# Side-chain replacements in a minibinder for a MarR family regulator

The target, an actinomycete MarR family transcriptional regulator (possibly one domain of it): MGIVTALVRSTFLVNAVYSESAREHGITMPQGQLLCVLMGRPYGMTELGAVLRLAKSSLTGLVDRTERNGLVRREPDPRDTRAVLVALTPEGKRLAGEFYAETCRRIEQLPAGLDAADRDRLADLLGRVVTDNEVPPVFLDR

The starting 63-residue minibinder: SPEEDAKEHLKKALQFLAIAKLVLPTKKEKEQALGVFKNYYPDMLPEELFKEVAKEFEEFVKE

Folding the sequences together gives this model.
């Protein structure tokens, strides 16, 4: 298997883990991504759209549904009272933490067929690729 | 606009399916990719467009 196929198939593999974990926590995959981003801090709608790579109407719908589920809330930005921040509720923080921990645990199991040296080398090489391509650290960063 | 947003996400959905067709050889991988699509794109696409892409995806899985 060449490097292109290995990288591309790996994205499908990781996405399947993420999707299954989200479903088992009673959330959609985009909701899971939203919750994980907000674990770090509250975000404005424009910044969330950029981080999640979502168009404005899709993001608004996602935030509305997630707020309706009691996991996030909109609050005024103290730096600009005309702006809105999206933040986790206490239940959102609890669910995000559980979802994140379980998803990380499952992803960590994917290379179980590799010995420790090969896993460490794989992580180092992939880490260099990610860093060289300037991928934002706001996602599942270990 | 909502229509322009839907077109953008449709392009991404069709790209996701096209890449899956090129690189996923096993039915298990195809089924997992369909599951990811169904868990992600209902939030991103109007229902009619989602159903159209989902139908094509399901046909791919059956191949």
């Amino acid at each position: 298997m060449g490097i292109v196929t290995a990288l591309v198939r790996s994205t499908f593999l990781v996405n399947a883990v993420y999707s299954e974990s989200a479903r088992e926590h009673g959330i959609t995959m985009p909701q899971g991504q939203l919750l994980c981003v907000l674990m770090g801090r509250p975000y404005g709608m424009t910044e969330l759209g950029a981080v999640l790579r979502l168009a404005k109407s899709s993001l608004t719908g996602l935030v509305d549904r997630t707020e309706r589920n009691g996991l996030v809330r909109r609050e005024p930005d103290p730096r600009d009272t005309r702006a809105v921040l999206v933040a986790l509720t206490p239940e959102g923080k609890r669910l995000a933490g559980e979802f994140y921990a379980e998803t990380c645990r499952r992803i960590e199991q994917l290379p179980a067929g590799l010995d420790a040296a090969d896993r460490d080398r794989l992580a180092d090489l992939l880490g260099r690729v990610v860093t060289d391509n300037e991928v934002p650290p706001v996602f599942l960063d270990r | 606009s909502p229509e322009e947003d839907a077109k953008e996400h449709l392009k991404k959905a069709l790209q996701f399916l096209a890449i899956a067709k090129l690189v996923l050889p096993t039915k298990k991988e195809k089924e997992q990719a369909l599951g990811v699509f169904k868990n992600y794109y209902p939030d991103m696409l109007p229902e009619e467009l989602f159903k159209e892409v989902a139908k094509e995806f399901e046909e791919f899985v059956k191949e």

The site ran from a helical face of the target carrying V8, R9, F12 and A16, past M29 and P30, to the region around A55, S57 and R65. The binder met it with two helices and their connecting loop, gathering F16, I19, A20, V23, L24 and A33 around target F12. All structures and binding outcomes here were computed, and none was measured. Every replacement below was made in the binder and compared with the running best.

## The two helices and their connecting loop

Step 1, K12→P + V36→A, was predicted to be harmful. Binder K12 had hydrogen-bonded to the backbone of target R53, while V36 had rested against target N15, A16 and M29. The variant could not be placed reliably, so its contacts are unknown. Proline tends to disrupt a helix and alanine fills less space than valine, making either a plausible cause. The starting design stayed the running best.

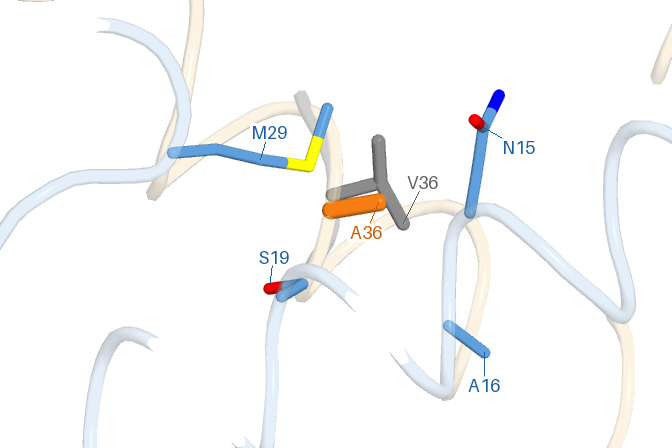
V36→A beside target N15, A16, S19 and M29, with the old side chain gray, the new one orange and target residues blue. Throughout, dashed lines are the polar contacts of just the one model drawn; only those that persist from model to model count as bonds in the text.

With V23→Y + P42→E in step 2, the modelled interaction got much stronger. At the end of helix 1, valine had touched target V8, R9 and F12, whereas tyrosine lay across V4, T5 and V8. Position 42 had no lasting target contact in either form. The ring's reach along the target helix is therefore the likelier explanation, although the two replacements were not separated. Despite losing the K12 bond to target R53, this became the running best.

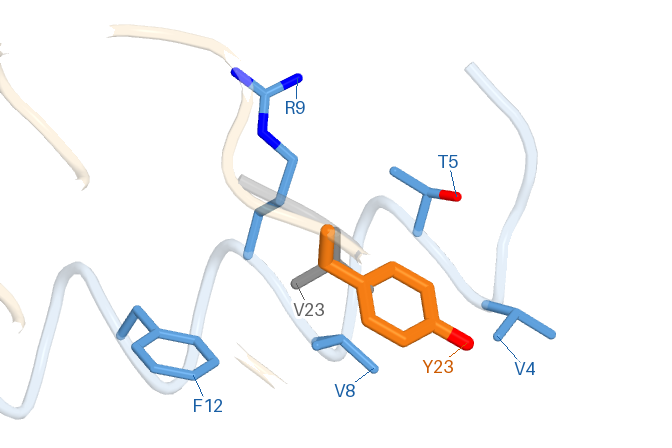
V23→Y with target V4, T5, V8, R9 and F12.

Step 3, H9→Q + P25→E, came out ahead in the prediction. Glutamine gave up histidine's hydrogen bond to target S58 and only grazed L54 and S58. In the binder's loop, glutamate kept proline's contact with target R9 and added a salt bridge, so that arginine now paired with both E25 and E29. The K12 bond also returned. The extra charge pairing may have outweighed the loss at position 9, and both replacements were carried forward.

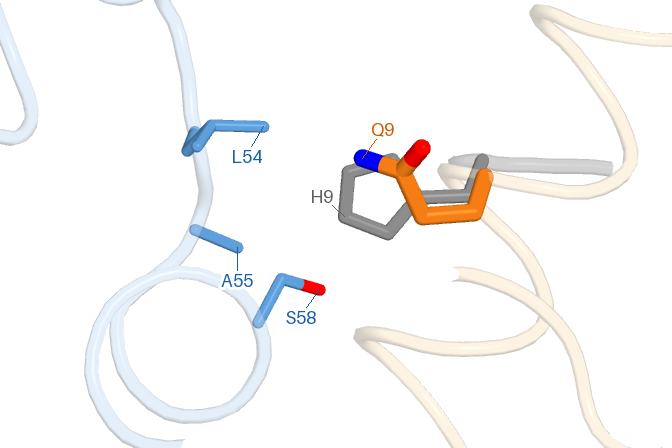
H9→Q near target L54, A55 and S58.

Step 4 introduced I19→Q + A20→S, and the modelled interaction got weaker. Both helix 1 positions still touched target F12, so no lost contact accounted for it. Polar groups probably made poorer neighbours for the phenyl ring than the hydrocarbon side chains they replaced. The step 3 design remained the running best.

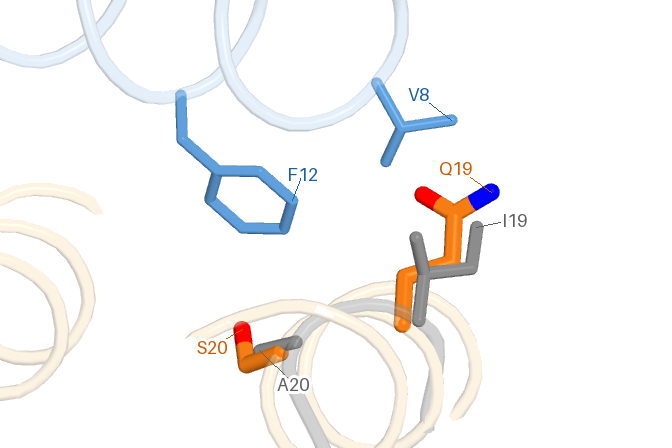
I19→Q + A20→S beside target V8 and F12.

Q9→M + Y23→D, in step 5, was predicted to be very harmful and was dropped. Methionine skimmed target L54 and S58 just as glutamine had. Aspartate kept the contact with target V8 and gained a salt bridge and a backbone hydrogen bond to R9, but no longer reached V4 or T5. Another charge near the arginine was apparently no substitute for the ring's coverage.

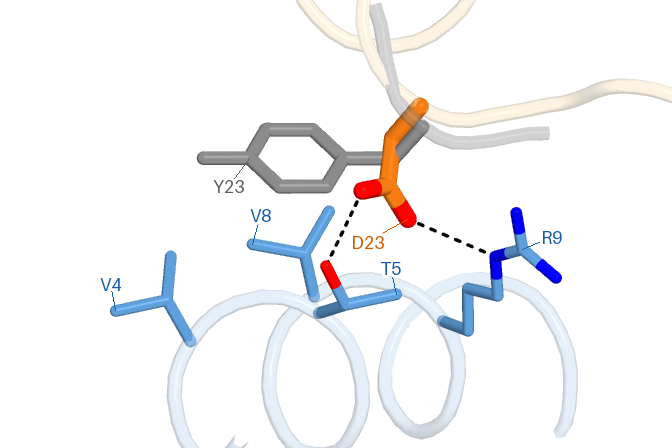
Y23→D with target V4, T5, V8 and R9.

In step 6, A20→L + M44→V fell far behind in the prediction and was discarded. Valine preserved methionine's contacts with target P30 and L54 and added a backbone hydrogen bond to S58. Leucine, though larger than alanine, made less contact with target F12, and binder I19 lost that ring too. The extra bulk may have disturbed a close fit, or the β-branched valine may have suited helix 2 poorly.

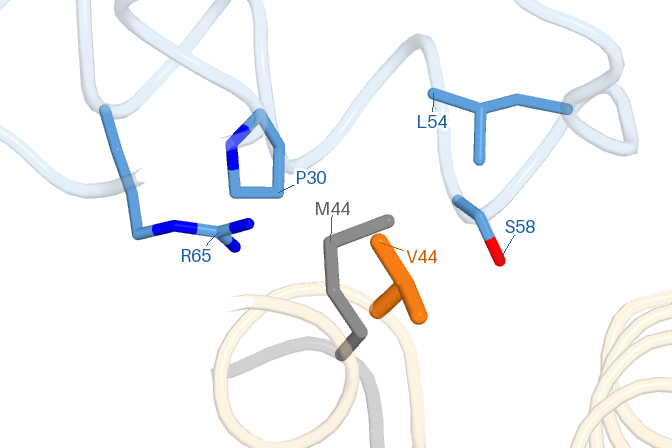
M44→V among target P30, L54, S58 and R65.

The modelled interaction got much weaker with step 7, E8→V + Y23→N, which was not kept. Binder E8 had only brushed target A55, and valine made no consistent contact. Asparagine retained just V8 from tyrosine's target patch, while E25 sat less closely against target R9. As with aspartate, a short side chain seemed unable to cover this surface.

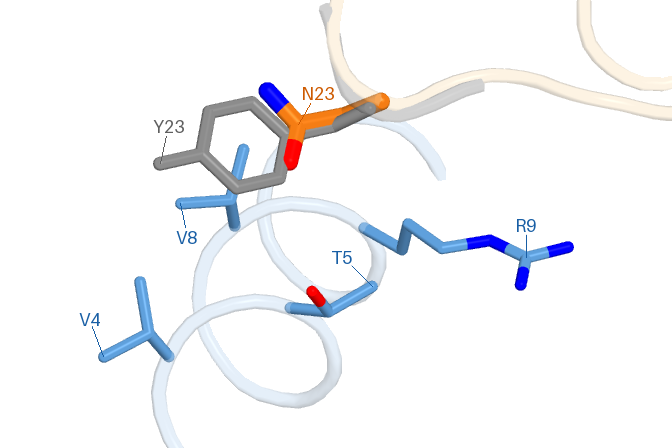
Y23→N facing target V4, T5, V8 and R9.

## The central patch and its flanks

Step 8, Y23→E + N39→L, came out far behind in the prediction, leaving the running best unchanged. Glutamate also reached target V8 while missing V4 and T5. On helix 2, leucine exchanged asparagine's hydrogen bond to target S19 for contacts with S19, R23, T28 and M29. That broader footprint did not rescue the pair, though the simultaneous loss of tyrosine left leucine's own effect unclear.

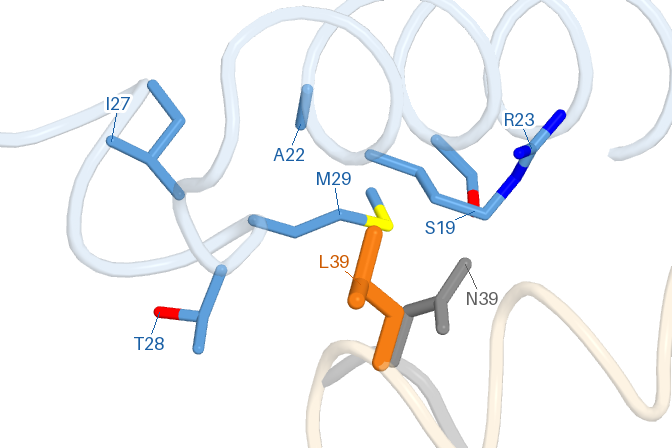
N39→L with target S19, A22, R23, I27, T28 and M29.

D5→N + F16→W was predicted to be harmful in step 9 and was set aside. Near the start of helix 1, aspartate had hydrogen-bonded to both the side chain and backbone of target S57. Asparagine held only the side-chain bond, perhaps because its neutral amide is a weaker acceptor than a carboxylate. Tryptophan stayed against target F12 and added N15, without producing a net gain.

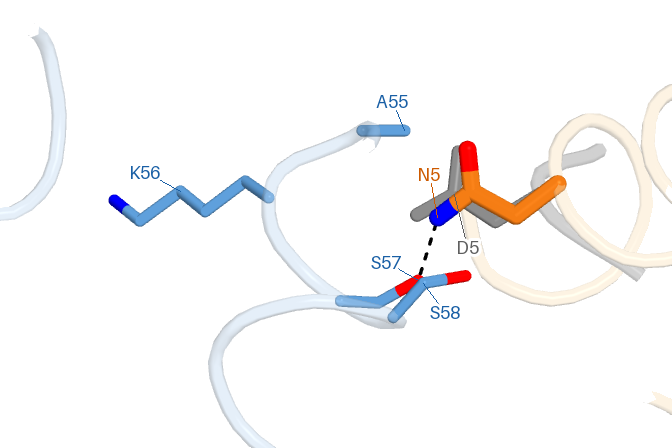
D5→N beside target A55, K56, S57 and S58.

Step 10 combined L24→M + V36→I and made the modelled interaction much weaker, so neither was retained. Methionine still met target F12 from the loop, although neighbouring E25 lost some contact with target R9. Isoleucine kept target N15 and A16 but lost S19. These modest shifts do not fully explain so large a setback.

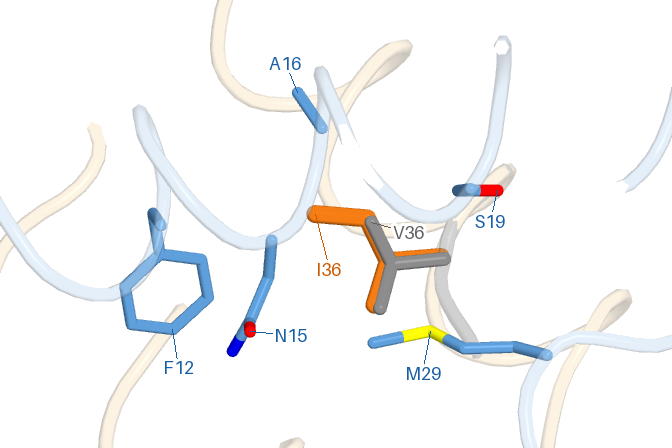
V36→I with target F12, N15, A16, S19 and M29.

For step 11, D5→T + K12→Y, the prediction was strongly harmful, and the pair was rejected. Threonine hydrogen-bonded to target S57 and touched S58, but lost the S57 backbone bond and the A55 contact. Tyrosine abandoned lysine's bond to the target R53 backbone and found no stable partner. Binder D43 also lost its backbone bond to target R65, suggesting that this whole end of the interface had loosened.

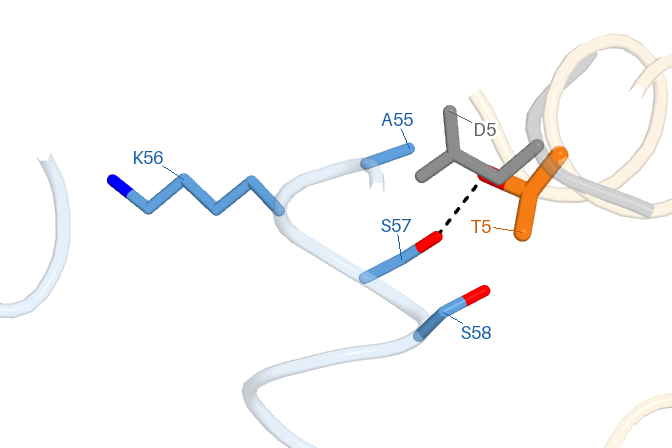
D5→T near target A55, K56, S57 and S58.

A33→V + V36→T put step 12 far behind in the prediction and went no further. Valine at 33 still touched target F12, but binder A20 no longer did, which could reflect crowding around the ring. Threonine at 36 kept target N15 and S19 while trading A16 for M29. Its hydroxyl may have fitted less well where valine had offered a methyl group.

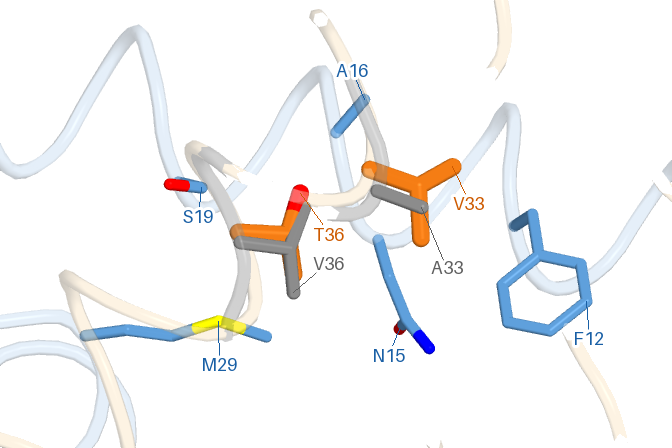
A33→V + V36→T with target F12, N15, A16, S19 and M29.

Step 13, Y23→L + D43→H, was predicted to be very harmful and was not adopted. Leucine touched target V8 but missed V4 and T5, suggesting that hydrophobicity alone was insufficient at position 23. Histidine preserved the contact and backbone hydrogen bond with target R65, yet removed a negative charge beside that arginine, which may have added to the cost.

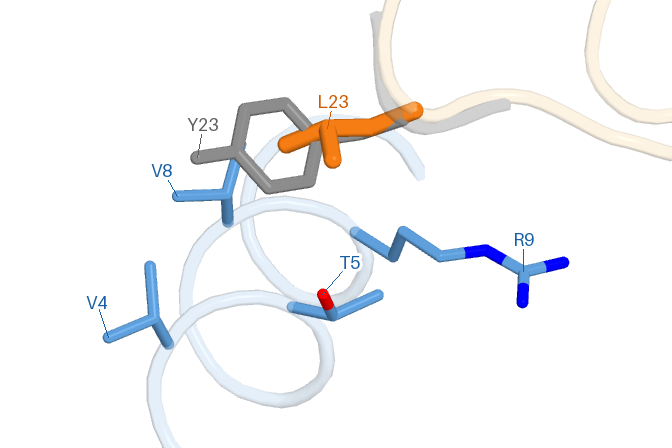
Y23→L against target V4, T5, V8 and R9.

## Around target F12 and R9

With E8→W + A33→M in step 14, the modelled interaction became much weaker, and the running best stood. Both side chains gained contacts: tryptophan spread over target R53, L54 and A55, and methionine reached A16 as well as F12. However, binder F16 and A20 both came away from target F12. As in step 12, a larger residue at 33 may have displaced its neighbours from the ring.

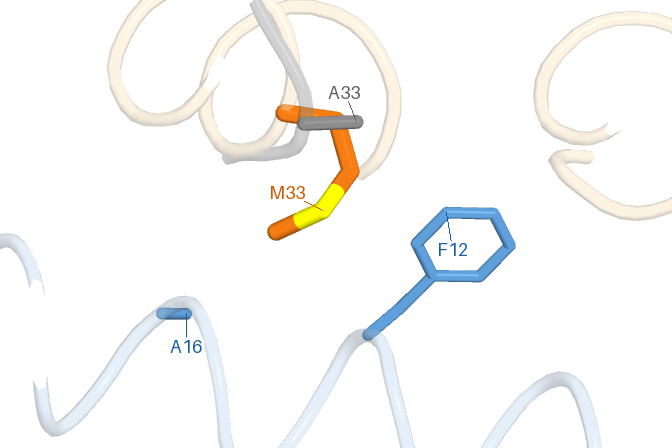
A33→M beside target F12 and A16.

Step 15, Q9→L + L24→F, landed far behind in the prediction and was discarded. Leucine at 9 made only glancing contact with target S58. Phenylalanine touched target R9 in addition to F12, but binder E25 lost its hold on R9, salt bridge included, and Y23 lost target V4. The bulkier loop residue plausibly gained its contact at the expense of those on either side.

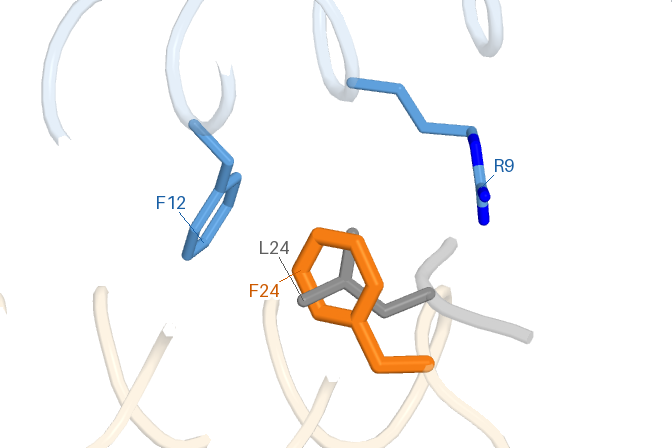
L24→F with target R9 and F12.

Y23→V + E25→K, step 16, was predicted to be highly harmful and was dropped. Valine returned to its original contacts with target V8, R9 and F12, giving up V4 and T5. Lysine lost glutamate's salt bridge and held no regular target contact, as expected for a positive charge near an arginine. The result did not reveal which loss mattered more.

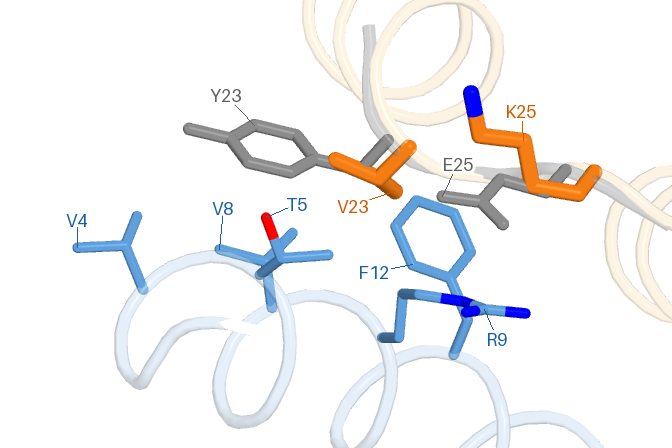
Y23→V + E25→K near target V4, T5, V8, R9 and F12.

In step 17, F16→T + E29→L left the modelled interaction much weaker and was not kept. The small threonine scarcely reached target F12, where phenylalanine had made firm contact. Leucine could not form the salt bridge to target R9 and merely grazed it. Weakening the nonpolar centre and the adjacent charge pairing together probably explains the result.

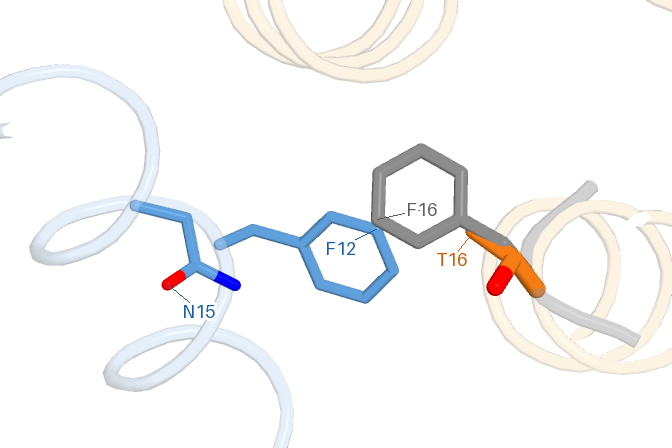
F16→T facing target F12 and N15.

## What this target wants from a binder

The best design overall came from step 3. It carried H9→Q + V23→Y + P25→E + P42→E and came out far ahead of the start in the prediction, with a confidently modelled interface.

Its sequence: SPEEDAKEQLKKALQFLAIAKLYLETKKEKEQALGVFKNYYEDMLPEELFKEVAKEFEEFVKE

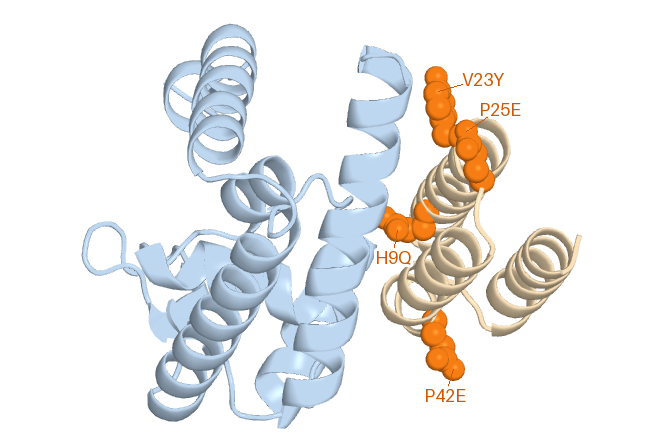
The final complex, with the target pale blue, the binder pale orange and side chains that differ from the start shown as orange spheres.

Because replacements came in pairs, preferences at single positions are inferences. The predictions favored a close-fitting nonpolar surround for target F12, made of binder F16, I19, L24 and the small A20 and A33. They favored tyrosine at 23, spanning target V4, T5 and V8, and glutamates at 25 and 29, pairing with target R9.

Along helix 2, the favored design placed V36 against target N15, A16 and S19, N39 in a hydrogen bond with S19, Y40 and M44 around target P30, and D43 beside target R65. On helix 1, D5 bonded to target S57 and K12 to the target R53 backbone.

The predictions argued against extra bulk at binder positions 20, 24 and 33, polar substitutes around target F12, smaller residues at 23, and removing the acids near target R9 or S57. Added contacts at one position repeatedly accompanied weaker predicted binding when others were lost.